The target was a bacterial protein containing an NADPH-dependent FMN reductase-like domain. Its binding site lay mainly along an exposed β-strand and the helix beside it. The starting binder was a 74-residue miniprotein.

Target sequence: MMKILIIEGSPRHGGNTDLLSNEFARGAVESGHGIEKIYLQRKKVAPCIDCEACQTKRQGCIQKDDFGEICEKMIASDVLVFVTPVYFYSVSAQMKALFDRCYSILERLSSKRCCLLSAGAADATEYFDTLIACYRGFIHCFPDMKECGTVLAYGAQAKGSVVGNKAMQEAYQLGKNIN

Starting binder: QDDDDVIAIIISTDGGEVWFPAKRRDVTPRTALRLLRRFLREQGASRSELEAVASSLAGEEFRVRAIDLSRDDR

A model of the two together, with the target as the first chain:
């Protein structure tokens, strides 16, 4: 049994990436794992302001918003599942703000299994390249981070269009097989 | 037969959800929280971790639903 944190970067409940992450959660719970999902749009996570207070004082980020709660959940988890739509070829602004604020926990975040789930409108394989590079750049800033799966739903623009996409079964299987 | 059923209980707030395995489908919010604490304890959660979960849900409006994972109708 592992602690699994799903971080949903889409601004919409019930959107394609939310549905995709629910299939991951179904598989993981079937295998006996617990899931916690966070909707970043419903959290107050301001951008990093580059003040460096976290590095000089070593007491975490000085900005008093929801990042403090979220980062502790990330540190306590065994598996981090990053879920994001494709916005201008990359992760959502909400997800990127979270990534940037993790500068305050460079010394505290390590040894996680990481998954990426995403959905986007285009069918071209390179459509996700920038998003994947952003995600990989982030997780590689921390020691002992291990990629355990990536699920990409191509051709999924309209809300709910992912339901018939093969990525739904792939997300379910990834969640079921996480160990 | 019902002993082999896999049920996911989902506790939802505006900002997030918790999903965990259970054997019961029809649960009240109070029962769902009790089952969550039991699940976490069985998985090795400390007293402080259990208190943190209770604190994170305190004062929030939350909804409870259950889904049957043993069905193939999805």
């Amino acid at each position: 049994m592992m602690k699994i944190l799903i971080i949903e970067g889409s601004p919409r409940h019930g959107g394609n990436t939310d549905l995709l992450s629910n299939e991951f959660a179904r598989g993981a719970v079937e295998s006996g794992h617990g899931i916690e999902k966070i909707y970043l749009q419903r959290k107050k996570v301001a951008p990093c302001i580059d003040c460096e207070a976290c590095q000089t004082k070593r007491q975490g980020c000085i900005q008093k918003d929801d990042f403090g709660e979220i980062c502790e959940k990330m540190i306590a988890s065994d598996v981090l599942v990053f879920v994001t739509p494709v916005y201008f070829y990359s992760v959502s602004a909400q997800m990127k703000a979270l990534f940037d604020r993790c500068y305050s926990i460079l010394e505290r975040l390590s040894s996680k299994r990481c998954c990426l789930l995403s959905a986007g409108a285009a069918d071209a394989t390179e459509y996700f390249d920038t998003l994947i590079a952003c995600y990989r750049g982030f997780i590689h800033c921390f020691p002992d981070m291990k990629e355990c799966g990536t699920v990409l739903a191509y051709g999924a623009q309209a809300k709910g269009s992912v339901v018939g996409n093969k990525a739904m079964q792939e997300a379910y299987q990834l969640g079921k097989n996480i160990n | 037969q019902d002993d082999d059923d896999v049920i996911a209980i989902i506790i939802s707030t505006d900002g997030g959800e918790v999903w965990f395995p259970a054997k019961r489908r029809d649960v009240t919010p109070r029962t769902a929280l009790r089952l969550l604490r039991r699940f976490l304890r069985e998985q090795g959660a400390s007293r402080s971790e259990l208190e943190a979960v209770a604190s994170s849900l305190a004062g929030e409006e939350f909804r409870v639903r259950a889904i049957d994972l043993s069905r193939d109708d999805r």

The binder's second strand paired with the target's strand, with Gly15, Glu17 and Trp19 making backbone hydrogen bonds to target Tyr39, Lys37 and Ile35. Every structure and effect described here was computed by a prediction model, not measured. Each step made substitutions in the incumbent, the best binder up to that point.

## Step 1

Tryptophan 19 to leucine and phenylalanine 39 to threonine were evaluated together, and gave a far looser predicted binder than the incumbent. The model could not place it reliably. Trp19 had covered target Asn22, Ala25, Arg26, Val29 and Ile35, and Phe39 had rested on target Gly34, so smaller side chains probably left gaps.

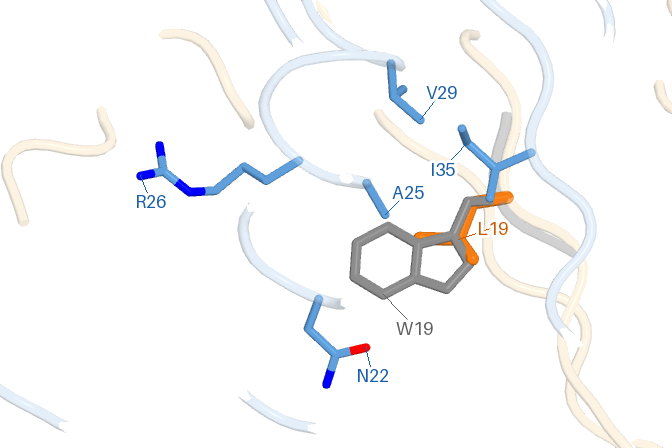
Tryptophan 19 to leucine near Asn22, Arg26 and Val29, with the old side chain gray, the new one orange and target residues blue. The close-ups each come from a single predicted structure, whose polar contacts are dashed; some don't hold up in repeat predictions, and the text doesn't count them.

## Step 2

Per the model, binding after aspartate 14 to glutamine, glycine 16 to alanine and glutamate 49 to tryptophan fell sharply. No dependable pose emerged. Asp14 and Glu49 had formed salt bridges with target Arg42 and Lys3, which neutral replacements could not supply, while Gly16 had only grazed the target's strand.

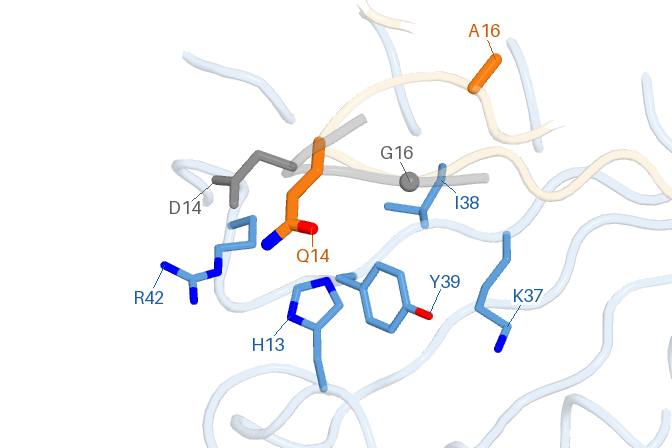
Aspartate 14 to glutamine and glycine 16 to alanine, overlaid on the earlier pose near His13, Tyr39 and Arg42.

## Step 3

In this model, glutamate 17 to tyrosine with glutamine 43 to glutamate left the binder much worse at binding. Tyr17 kept the strand pairing but left target Tyr39 for Asn22 and Ala25. Binder Trp19 lost its contact with Asn22, suggesting that the two rings competed for space. Glu43 still touched target Met1.

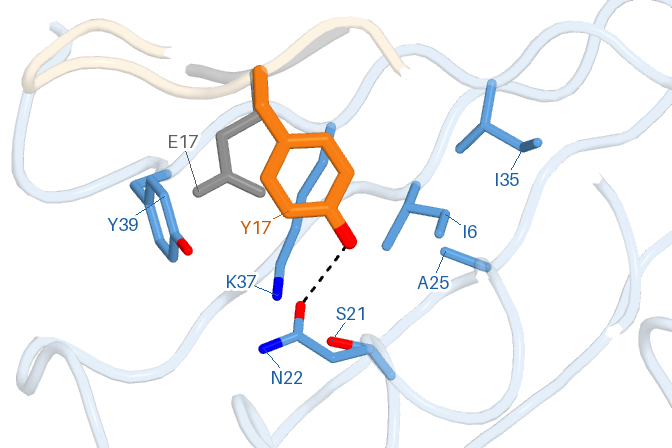
Glutamate 17 to tyrosine, with Asn22, Ala25, Lys37 and Tyr39.

## Step 4

When valine 6 to leucine, phenylalanine 39 to tryptophan and glutamate 49 to arginine were modeled, the complex was about as stable as before. Leu6 packed against target Glu30, Trp39 extended to target His33, and binder Glu17 gained a salt bridge with target Lys37. These gains may have offset placing positive Arg49 beside target Lys3. The incumbent was retained.

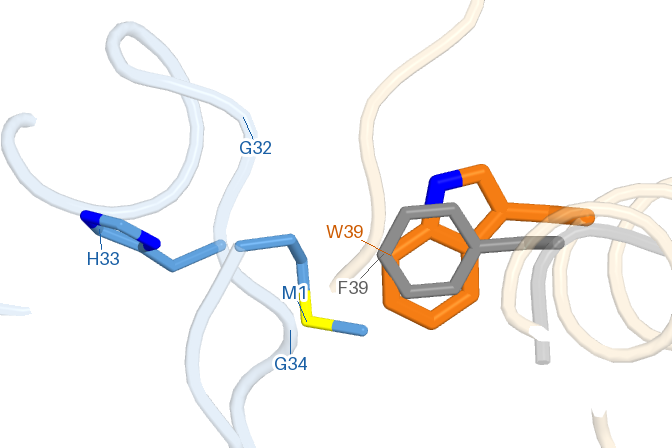
Phenylalanine 39 to tryptophan, with His33 and Gly34.

## Step 5

For glutamate 17 to phenylalanine, phenylalanine 20 to tryptophan and arginine 74 to phenylalanine, predicted affinity was far lower. The binding pose was too uncertain to interpret. Phe20 had only brushed target Val29, and Arg74 had sat beside the like-charged target Arg26. Crowding by a ring at binder position 17 was again a possible cause.

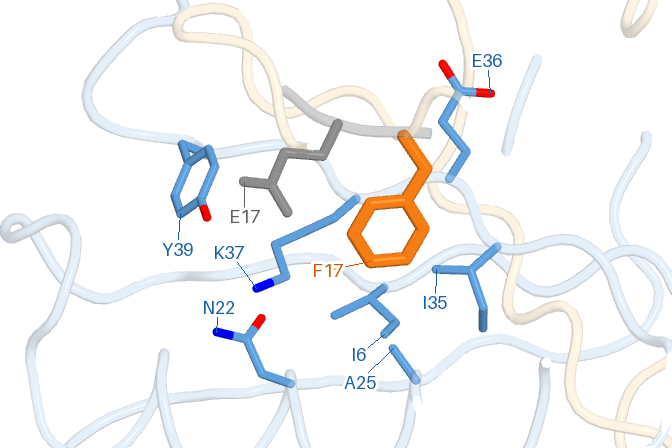
Glutamate 17 to phenylalanine, overlaid on the earlier pose near Asn22, Lys37 and Tyr39.

## Step 6

With aspartate 14 to glutamine, glutamate 49 to tyrosine and leucine 69 to phenylalanine, the target was predicted to be held far more weakly. Gln14 hardly reached target Arg42, and Tyr49 packed against target Lys3 without pairing with its charge. Phe69 kept the leucine's contacts, making the lost salt bridges the likelier explanation.

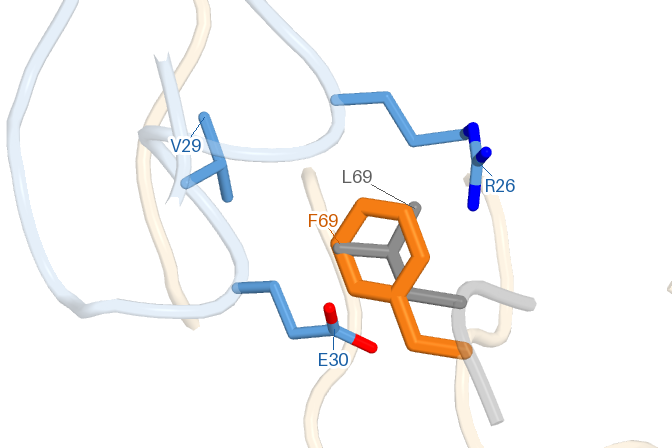
Leucine 69 to phenylalanine, with Arg26, Val29 and Glu30.

## Step 7

Aspartate 14 to tyrosine, tryptophan 19 to methionine and leucine 69 to serine together gave a looser predicted binder. Tyr14 still met target Arg42, though without a salt bridge. Met19 lost target Asn22, Arg26 and Val29, and Ser69 also left Val29 despite gaining a backbone hydrogen bond to Arg26. Poorer coverage of the target helix probably contributed.

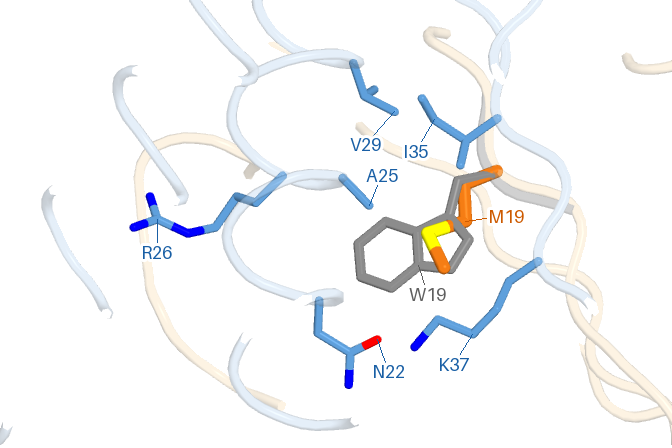
Tryptophan 19 to methionine, with Ala25, Val29, Ile35 and Lys37.

## Step 8

Modeled binding after glutamine 43 to leucine and arginine 74 to glutamine moved downward. Leu43 preserved the contact with target Met1. Gln74 removed the charge beside target Arg26 but made no lasting contact, and binder Glu17 came off target Tyr39. Relieving the repulsion apparently did not make up for lost packing.

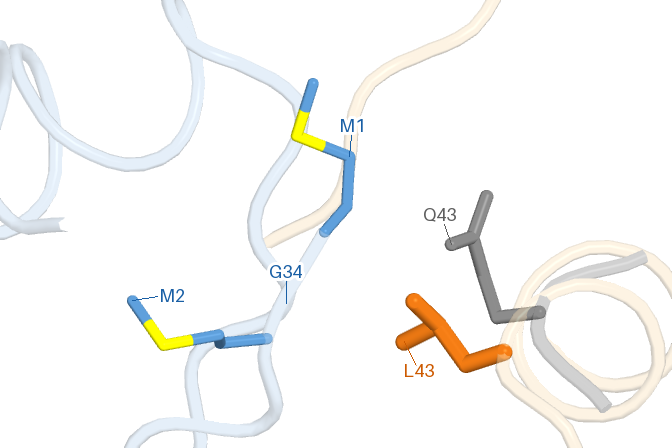
Glutamine 43 to leucine, with Met1, Met2 and Gly34.

## Step 9

Glutamate 17 to tryptophan, glutamine 43 to asparagine and arginine 74 to glutamate appeared to leave the modeled binder far worse at binding. Trp17 spread toward target Ala25 and Ile35, while binder Trp19 again lost target Asn22, consistent with crowding. Asn43 stayed on target Met1, and Glu74 formed no stable pair with target Arg26 despite its opposite charge.

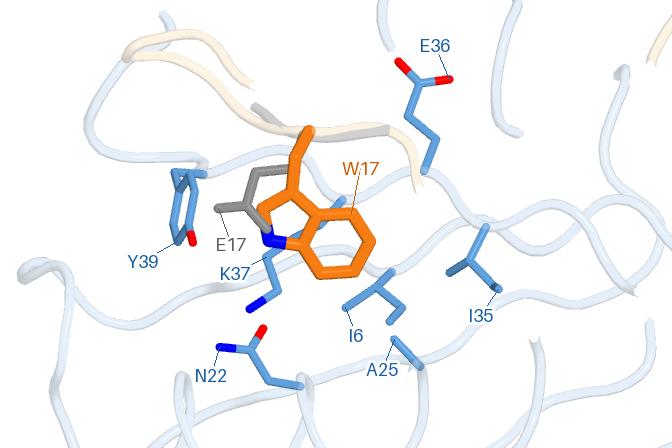
Glutamate 17 to tryptophan, with Ala25, Ile35, Glu36 and Lys37.

## Step 10

When glutamate 17 to arginine, proline 21 to arginine and arginine 74 to lysine were modeled, the complex was destabilized. Arg17 kept its backbone bond to target Lys37 but lost target Tyr39, and Lys74 had no steady partner. Arg21 added a hydrogen bond to the backbone of target Glu30, yet binder Leu69 lost target Arg26 and Val29, which may have mattered more.

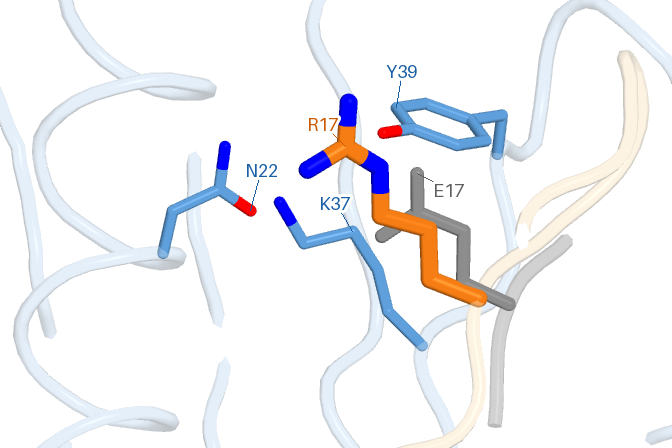
Glutamate 17 to arginine, with Asn22, Lys37 and Tyr39.

## Step 11

For alanine 45 to tyrosine and leucine 69 to valine, predicted affinity was higher. Ala45 had made no regular contact, whereas Tyr45 packed against target Lys3, whose long aliphatic stem suits a ring. Val69 kept the leucine's packing on target Arg26, Val29 and Glu30 and added a backbone hydrogen bond to Arg26. Binder Glu17 also paired with target Lys37. Either substitution could have been responsible, and both were carried into the new incumbent.

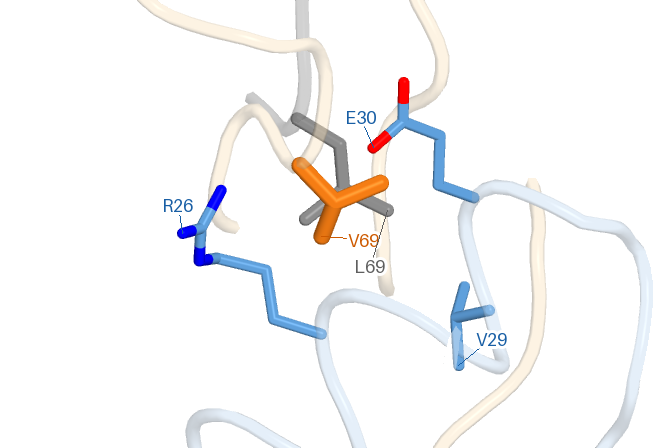
Leucine 69 to valine, with Arg26, Val29 and Glu30.

## Step 12

With glutamate 17 to tyrosine and phenylalanine 39 to glycine, the predicted hold on the target was far weaker. The model found no convincing arrangement. Tyrosine could not keep the salt bridge to target Lys37, and glycine both removed the ring covering target Gly34 and risked loosening the binder's first helix.

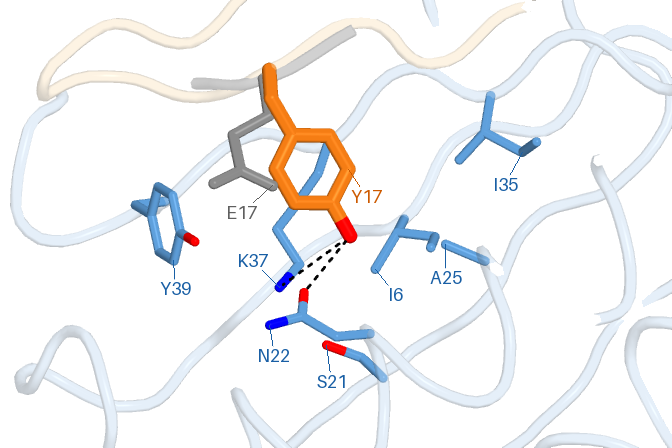
Glutamate 17 to tyrosine, with Asn22, Ile35, Lys37 and Tyr39.

## Step 13

Glutamate 17 to tyrosine, proline 21 to glutamine and tyrosine 45 to tryptophan produced a much looser predicted binder. Tyr17 again turned from target Tyr39 toward Asn22, while Trp45 stayed on target Lys3. Gln21 traded packing on target Val29 and Gly32 for a hydrogen bond, and binder Val6 and Ala8 also left Val29, probably exposing that hydrophobic patch.

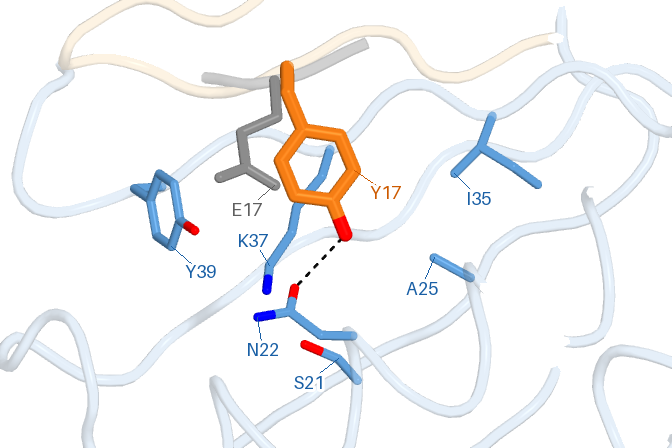
Glutamate 17 to tyrosine, with Asn22, Ala25, Lys37 and Tyr39.

## Step 14

Per the model, binding after phenylalanine 39 to methionine, tyrosine 45 to tryptophan and valine 69 to isoleucine dropped steeply. All three kept their packing partners. Ile69 lacked the backbone hydrogen bond to target Arg26, and binder Glu17 lost its salt bridge, but these modest changes did not explain so large a fall.

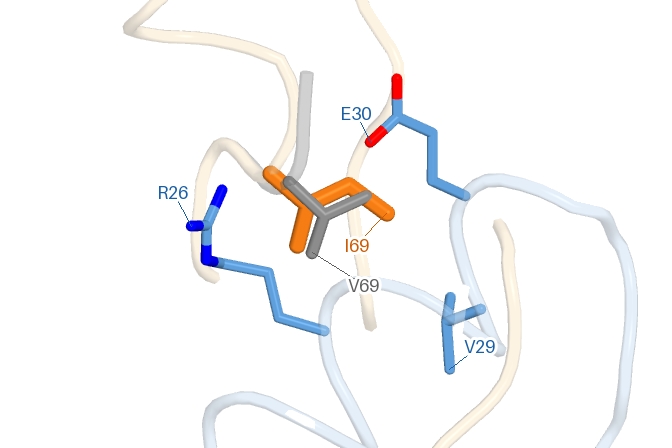
Valine 69 to isoleucine, with Arg26, Val29 and Glu30.

## Step 15

In this model, glycine 16 to glutamine, aspartate 72 to alanine and arginine 74 to tyrosine left the binder better at binding. Arg74 had no steady contact in the incumbent, but Tyr74 packed against target Glu23, Val163 and Met168, a partly hydrophobic surface suited to a ring. Gln16 and Ala72 touched the target only lightly, though Ala72 removed a negative charge near Glu23. Binder Val53 gained target Glu36, while the Glu17 salt bridge disappeared. All three substitutions entered the incumbent, their individual shares unresolved.

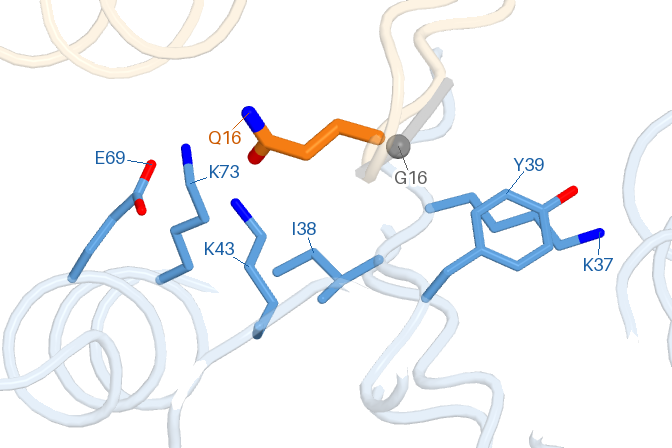
Glycine 16 to glutamine, with Lys37, Tyr39, Lys43, Glu69 and Lys73.

## Step 16

When valine 53 to isoleucine, arginine 71 to glycine and tyrosine 74 to arginine were modeled, the complex's stability was essentially unaffected. Ile53 stayed on target Glu36. Arg74 gave up the tyrosine's packing and sat near the like-charged target Arg26. Flexible Gly71 perhaps compensated through backbone hydrogen bonds to target Arg26, Glu30 and Tyr172. The incumbent was retained.

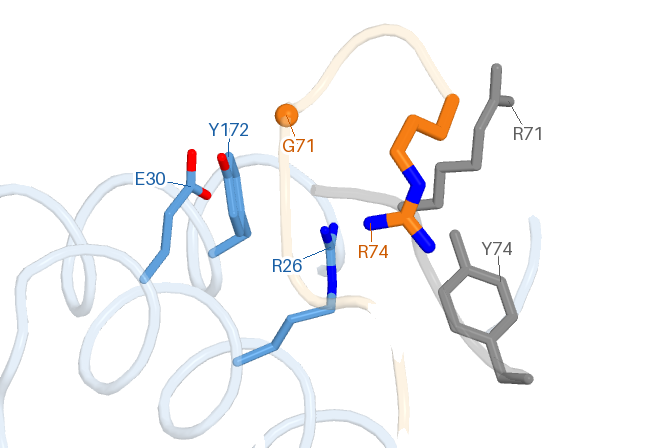
Tyrosine 74 to arginine and arginine 71 to glycine near Arg26, Glu30 and Tyr172, with the old binder overlaid on the new pose.

## Final design

The best design came from step 15 and carried Gln16, Tyr45, Val69, Ala72 and Tyr74. It was predicted to bind better than the starting binder, through a confidently modeled interface.

Final binder: QDDDDVIAIIISTDGQEVWFPAKRRDVTPRTALRLLRRFLREQGYSRSELEAVASSLAGEEFRVRAIDVSRADY

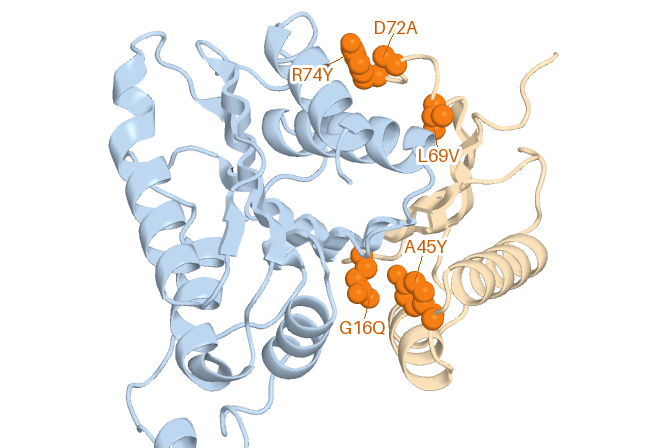
The final complex, with the target pale blue, the binder pale orange and side chains changed from the start as orange spheres.

## What the target wants

Because substitutions always came in groups, these preferences are inferences. The predictions favored strand pairing through binder positions 15, 17 and 19, with tryptophan at 19 covering the target helix and Ala8, Pro21 and a compact valine at 69 gathered around target Val29. They also favored aspartate at 14 facing target Arg42, glutamate at 17 against target Tyr39, and an aromatic ring at 39 over target Gly34.

At the edges, tyrosines at binder positions 45 and 74 accompanied the predicted gains, packing on target Lys3 and near target Met168. Tyr74 and binder Glu49 each seemed replaceable when other contacts were added.

The predictions argued against aromatic or positive side chains at binder position 17, smaller ones at 19 or 39, and neutral ones at 14. They also disfavored trading packing around target Val29 for an extra hydrogen bond.